User: The target is a protein adenylyltransferase from Methanobrevibacter, possibly a single domain of it.

Target sequence: MIHKTQLSKSKNSNKRKQIAIDFANSLNNPEIEKIILFGSVARGEDNKDSDIDILIVTFNVDDDLMIEDEIYGKTFDILLETGEYLSVKMIDSEHYKRHINFSFYKNIEKDGVLIG

Starting nanobody, numbered sequentially along the chain: QVQLVESGGGLVQAGGSLRLSCTASGRSLSTYAVAWFRQAPGKERDRVSAILHDGSLTWYHDSVKGRFTISRDNAKNTVYLQMNSLKPEDTAVYYCAATDTGSDDDEEPELYWGQGTQVTVSS

Model: All structures and binding effects here are computed predictions, not experimental measurements.

User: In the binder's CDR2, Leu57 rests against the target's Tyr85. Would p.Leu57Val be expected to raise or lower binding?

Model: Raise it, most likely. Val57 keeps the Tyr85 contact and adds the target's Phe76, so a compact, branched side chain may fit better between these rings. This variant becomes the template.

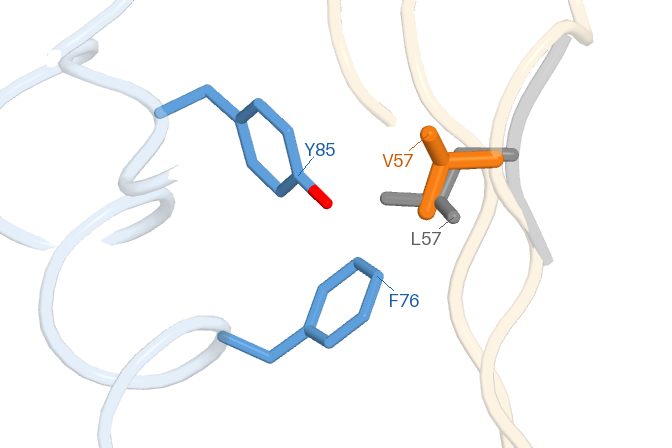
The p.Leu57Val site with target Phe76 and Tyr85, showing the old side chain in gray, the new in orange and target residues in blue. Here and below, any dashes link polar atoms that lie close in one sampled model; a bond that most other predictions lack is treated as absent in the text.

User: Ser103 in CDR3 only grazes the target's Lys48. Does p.Ser103Pro weaken or strengthen the predicted association?

Model: Neither, by prediction. Pro103 lies against target Gly83, and the binder's Asp105 is no longer near the like-charged target Glu84, but these changes bring no clear gain. The template stays.

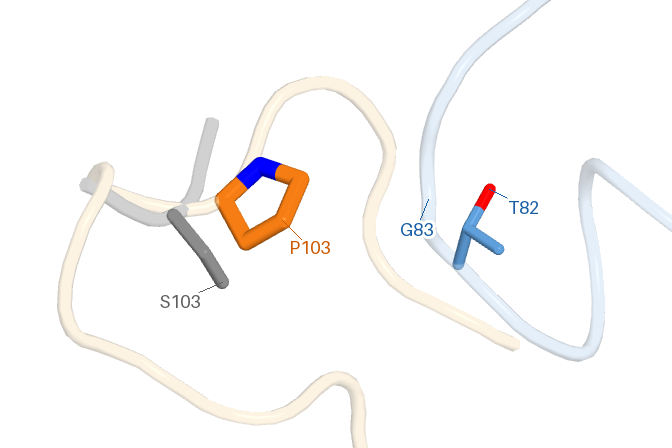
The p.Ser103Pro site with target Thr82 and Gly83.

User: Leu52 in CDR2 sits against target Leu79 and Tyr85. Would you expect p.Leu52Tyr to help the binder engage?

Model: No, it should greatly hinder engagement. No reliable binding pose emerges. The larger ring may be hard to accommodate in this template, though there are no dependable contacts to confirm that.

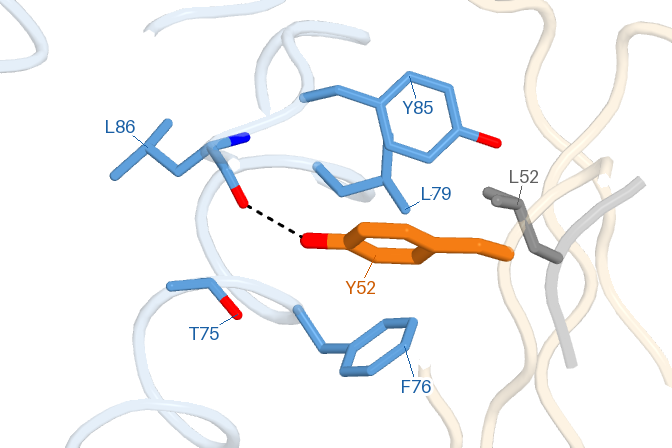
The p.Leu52Tyr site with target Thr75, Phe76, Leu79, Tyr85 and Leu86.

User: Gly102 in CDR3 brushes target Lys48 and Asp49. Could you check whether p.Gly102Lys is predicted to give the target a stronger partner?

Model: No, a predicted equivalent, so the template stays. Lys102 finds no lasting contact, which may be why its charge adds nothing. The pose shifts, with the binder's Val57 trading target Tyr85 for Tyr72.

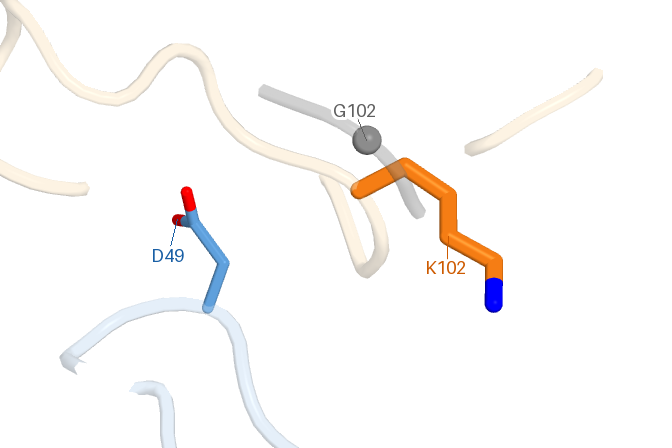
The p.Gly102Lys site with target Asp49.

User: Thr99 in CDR3 lies against target Leu80 and hydrogen-bonds to its backbone. Is p.Thr99Asp predicted to raise or lower binding?

Model: Lower it sharply, most likely. The binder has no trustworthy placement. Threonine offers a small side chain with both a hydroxyl and a methyl group, and a carboxylate probably cannot replace that beside a leucine.

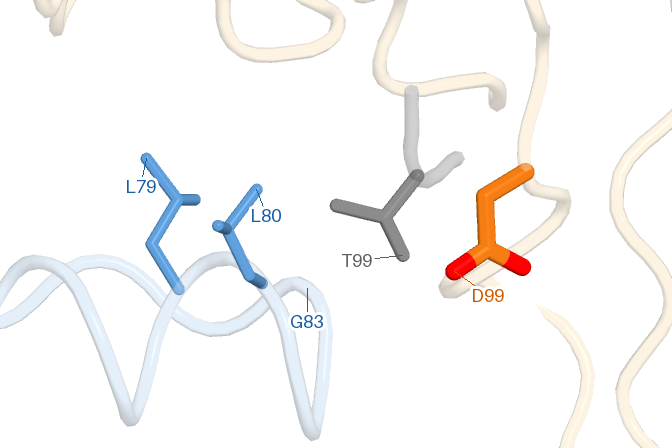
The p.Thr99Asp site with target Leu79, Leu80 and Gly83.

User: Ala35 in CDR1 also touches target Leu80. Does p.Ala35Asp weaken or strengthen the modelled association?

Model: It is predicted to weaken it greatly, leaving the pose uncertain. The likely cost is pushing a charge against the hydrophobic face of the target's helix, where it would lose water without gaining a partner.

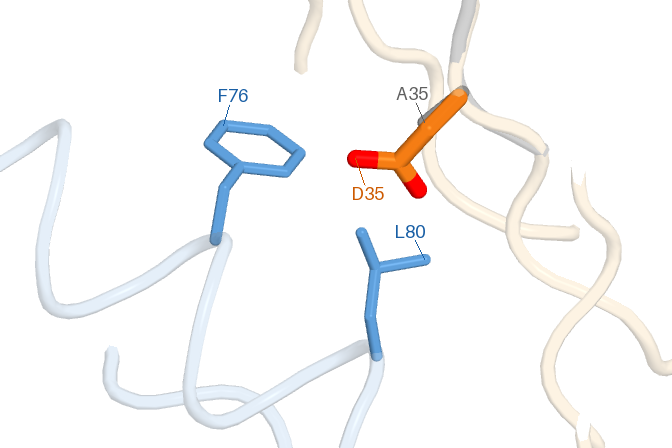
The p.Ala35Asp variant laid onto the template's pose, with target Phe76 and Leu80.

User: Leu111 in CDR3 makes only glancing contact with target Leu80. Would you expect p.Leu111Phe to help engagement?

Model: No, it should be a major hindrance, and no convincing complex forms in the model. So slight a contact hardly explains this, although the rigid ring might disturb how CDR3 sits.

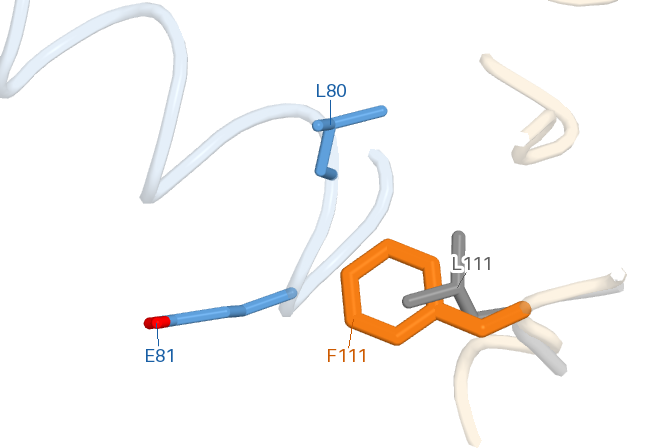
The p.Leu111Phe site with target Leu80 and Glu81.

User: Trp59 in CDR2 covers target Tyr72, Gly73 and Phe76. Asp105 in CDR3 forms a salt bridge with target Arg16, while lying near Glu84. Is p.Trp59Thr with p.Asp105Gly expected to make a stronger partner?

Model: No, a far weaker one in the prediction, with no settled pose. The variant removes both a broad aromatic surface and a charge pair. Either could matter, and their shares cannot be separated here.

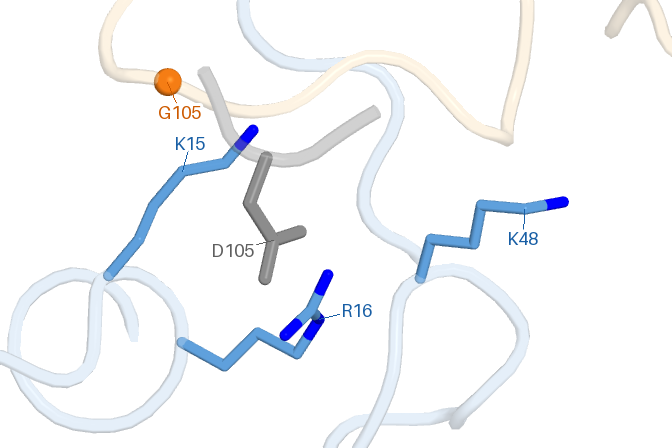
The p.Asp105Gly site with target Lys15, Arg16 and Lys48, with the variant laid onto the template's pose.

User: Would p.Asp105Pro alone, replacing that Arg16 partner, be expected to raise or lower binding?

Model: Lower it, most likely. The pose is again unreliable. Proline cannot form the salt bridge and also restricts the backbone, so lost charge or an altered loop could be responsible.

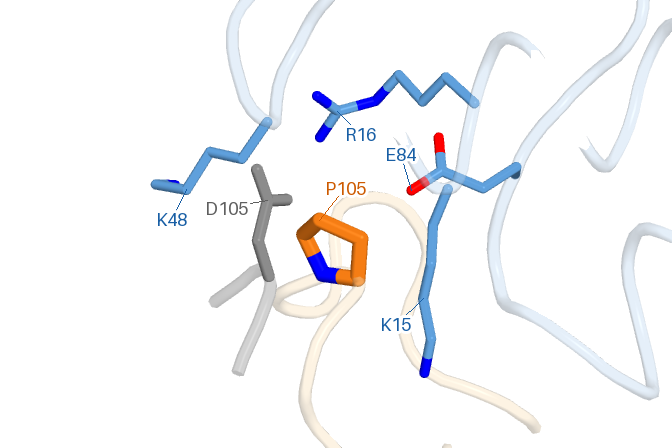
The p.Asp105Pro site with target Lys15, Arg16, Lys48 and Glu84.

User: Does p.Asp105Tyr, at the same spot near target Arg16 and Glu84, weaken or strengthen the predicted association?

Model: It weakens it in the model, and the binder cannot be placed with confidence. Since two very different neutral residues both do worse, aspartate's attraction to Arg16 probably outweighs any repulsion from Glu84 in this template.

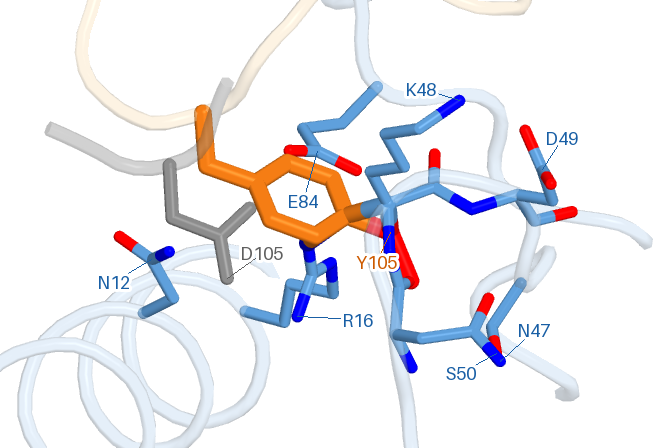
The p.Asp105Tyr site with target residues including Arg16, Lys48, Asp49 and Glu84.

User: The binder's Leu52 contacts target Leu79 and Tyr85, and Val57 contacts Phe76 and Tyr85. Would you expect p.Leu52Ile with p.Val57Phe to help?

Model: No, predicted engagement seems unaffected. Ile52 keeps both contacts, while Phe57 retains only Tyr85. The binder's Arg47 stops packing against target Asp77, and Trp59 leaves Gly73. The pair seems tolerated, perhaps because both positions remain hydrophobic, but the template stays.

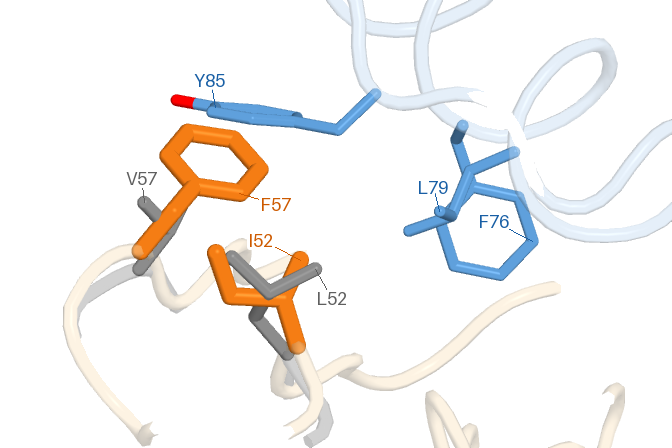
The p.Leu52Ile and p.Val57Phe sites with target Phe76, Leu79 and Tyr85.

User: In CDR3, Asp100 skims target Gly83, and Gly102 skims Lys48 and Asp49. Could you check whether p.Asp100Leu with p.Gly102Glu is expected to give a stronger partner?

Model: No, a weaker one is predicted, without a dependable pose. The faint original contacts explain little. Glutamate might be repelled by target Asp49, or the loop might change shape, but neither mutation can be singled out.

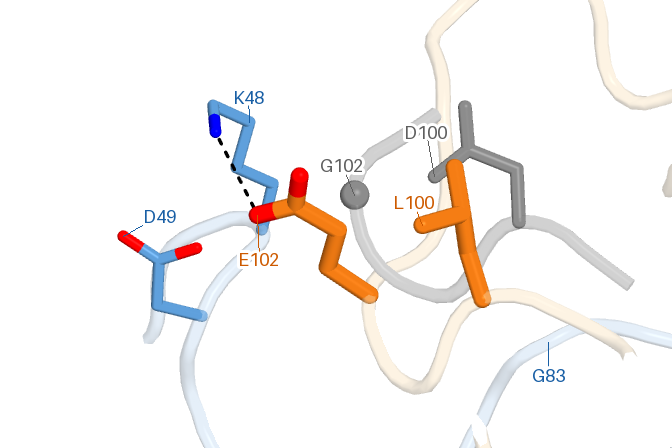
The p.Asp100Leu and p.Gly102Glu sites with target Lys48, Asp49 and Gly83.

User: Now p.Gly102Glu comes with p.Thr99Met, replacing the threonine that bonds to target Leu80. Is that pair predicted to raise or lower binding?

Model: Lower it greatly, most likely, with no clear docking arrangement. Methionine is longer and lacks the hydroxyl. That fits a preference for threonine at 99, as aspartate suggests, although Glu102 may share the blame.

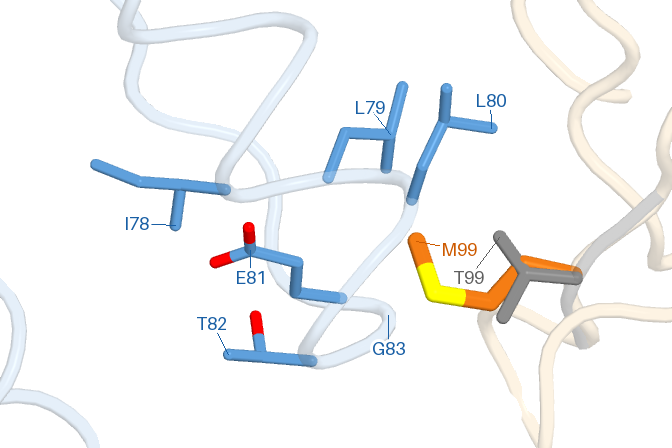
The p.Thr99Met site with target residues Ile78 through Gly83, with the variant laid onto the template's pose.

User: Does p.Gly102Trp, at that marginal contact with target Lys48 and Asp49, weaken or strengthen the computed association?

Model: The prediction is that it weakens it. Trp102 only grazes Lys48, and the binder's Arg47 loses its packing against target Asp77. Since lysine is tolerated here, glycine is not essential, but a bulky ring seems to find no useful surface.

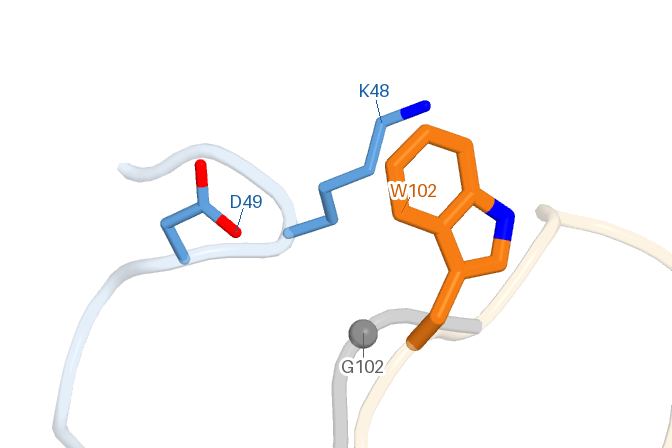
The p.Gly102Trp site with target Lys48 and Asp49.

User: Would you expect p.Leu52Asp to help, in place of the leucine against target Leu79 and Tyr85?

Model: No, it should hinder engagement. The binder adopts a different pose, in which Asp52 merely brushes target Leu80. A short, charged side chain probably cannot supply the nonpolar contact that leucine and isoleucine make.

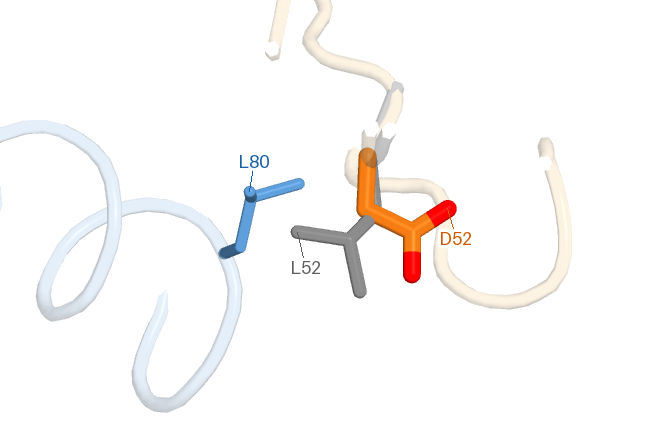
The p.Leu52Asp site with target Leu80, with the old binder laid onto the new pose.

User: Pro109 in CDR3 rests on target Thr82. Is p.Pro109Gly expected to give the target a stronger partner?

Model: No, a much weaker one by prediction, and its placement is uncertain. Glycine removes the contacting ring and frees the backbone, so proline may serve both as a contact and as a brace for the loop.

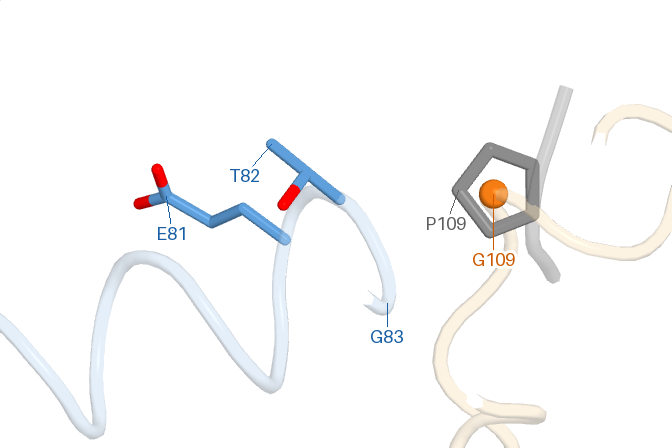
The p.Pro109Gly variant laid onto the template's pose, with target Glu81, Thr82 and Gly83.

User: Glu110 in CDR3 has no consistent contact with the target. Would p.Glu110Tyr be expected to raise or lower binding?

Model: Raise it greatly, most likely. Tyr110 lies against Lys4 and Gln6 on the target's N-terminal strand, and the pose shifts. The binder's Gln1 reaches target Ile2, Val57 trades Tyr85 for Tyr72, and Asp105 approaches the like-charged Asp49. Packing of binder Ala33 on target Leu79 and binder Arg47 on target Asp77 is lost.

An aromatic ring can lie along the methylene groups of lysine and glutamine, so the gain plausibly comes from anchoring CDR3 to an additional surface. This variant becomes the template.

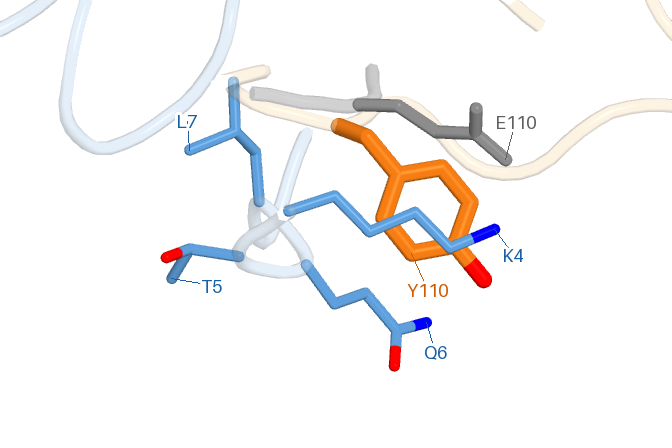
The p.Glu110Tyr site with target Lys4, Thr5, Gln6 and Leu7, with the old binder laid onto the new pose.

User: In this template, Leu52 touches target Tyr85, and Thr101 in CDR3 touches Leu79. Does p.Leu52Tyr with p.Thr101Val weaken or strengthen the modelled association?

Model: It is predicted to strengthen it, and both mutations are kept. Tyr52 nestles among target Tyr72, Phe76, Leu79 and Tyr85 and hydrogen-bonds to Thr75. Val101 contacts Leu79 and Tyr85. The binder's His53 also reaches Tyr85, while Ala35 leaves Leu80 and Val57 leaves Phe76.

Tyrosine at 52 fares very badly on the earlier template, so its effect appears to depend on context. The shifted pose, Val101 or both may let it fit, and neither mutation can take the credit alone.

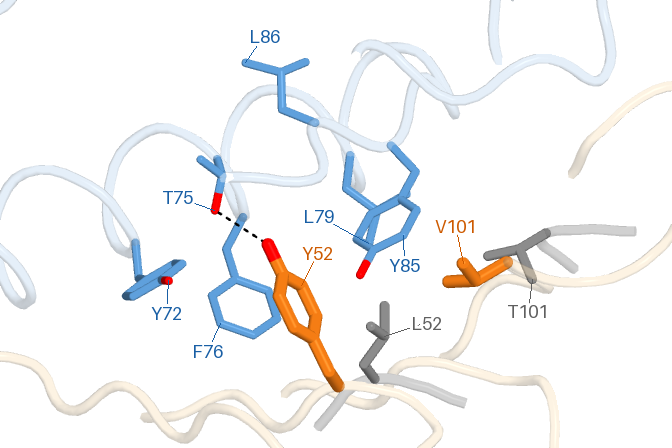
The p.Leu52Tyr and p.Thr101Val sites with target Tyr72, Thr75, Phe76, Leu79, Tyr85 and Leu86.

User: Which design is best overall?

Model: This last one, carrying p.Leu52Tyr, p.Leu57Val, p.Thr101Val and p.Glu110Tyr. It is predicted to bind far better than the starting nanobody, with a confidently modelled interface.

Final sequence: QVQLVESGGGLVQAGGSLRLSCTASGRSLSTYAVAWFRQAPGKERDRVSAIYHDGSVTWYHDSVKGRFTISRDNAKNTVYLQMNSLKPEDTAVYYCAATDVGSDDDEEPYLYWGQGTQVTVSS

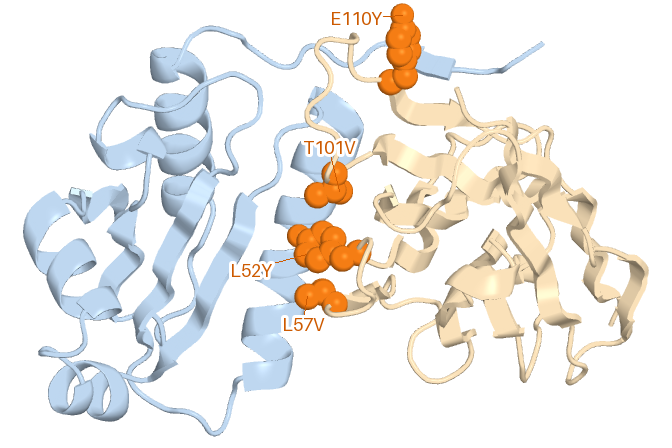
The whole final complex, with the target in pale blue, the binder in pale orange and side chains that differ from the start as orange spheres.

User: What does this target want from a binder?

Model: The predictions favor covering two surfaces. One is the hydrophobic helix face of Tyr72, Phe76, Leu79 and Leu80, with neighboring Tyr85. It suits aromatic binder residues at 37, 52 and 59 and compact, uncharged ones at 57, 99 and 101. Along that helix, the binder's Arg47 and Lys65 form salt bridges with target Asp77 and Asp69, respectively.

The other is the target's N-terminal stretch. The binder's Tyr110 and Tyr112 lie against Lys4, while Pro109, Leu111 and Trp113 make backbone hydrogen bonds with target Leu7, Thr5 and His3, respectively.

The predictions also favor keeping the binder's Thr99, Asp105, Pro109 and Leu111, though these are tested only before Tyr110 shifts the pose. They argue against acidic residues at 35, 52 or 99, facing the hydrophobic helix, and against tryptophan at 102. Tyrosine at 52 is favored only in the company of Val101 and Tyr110.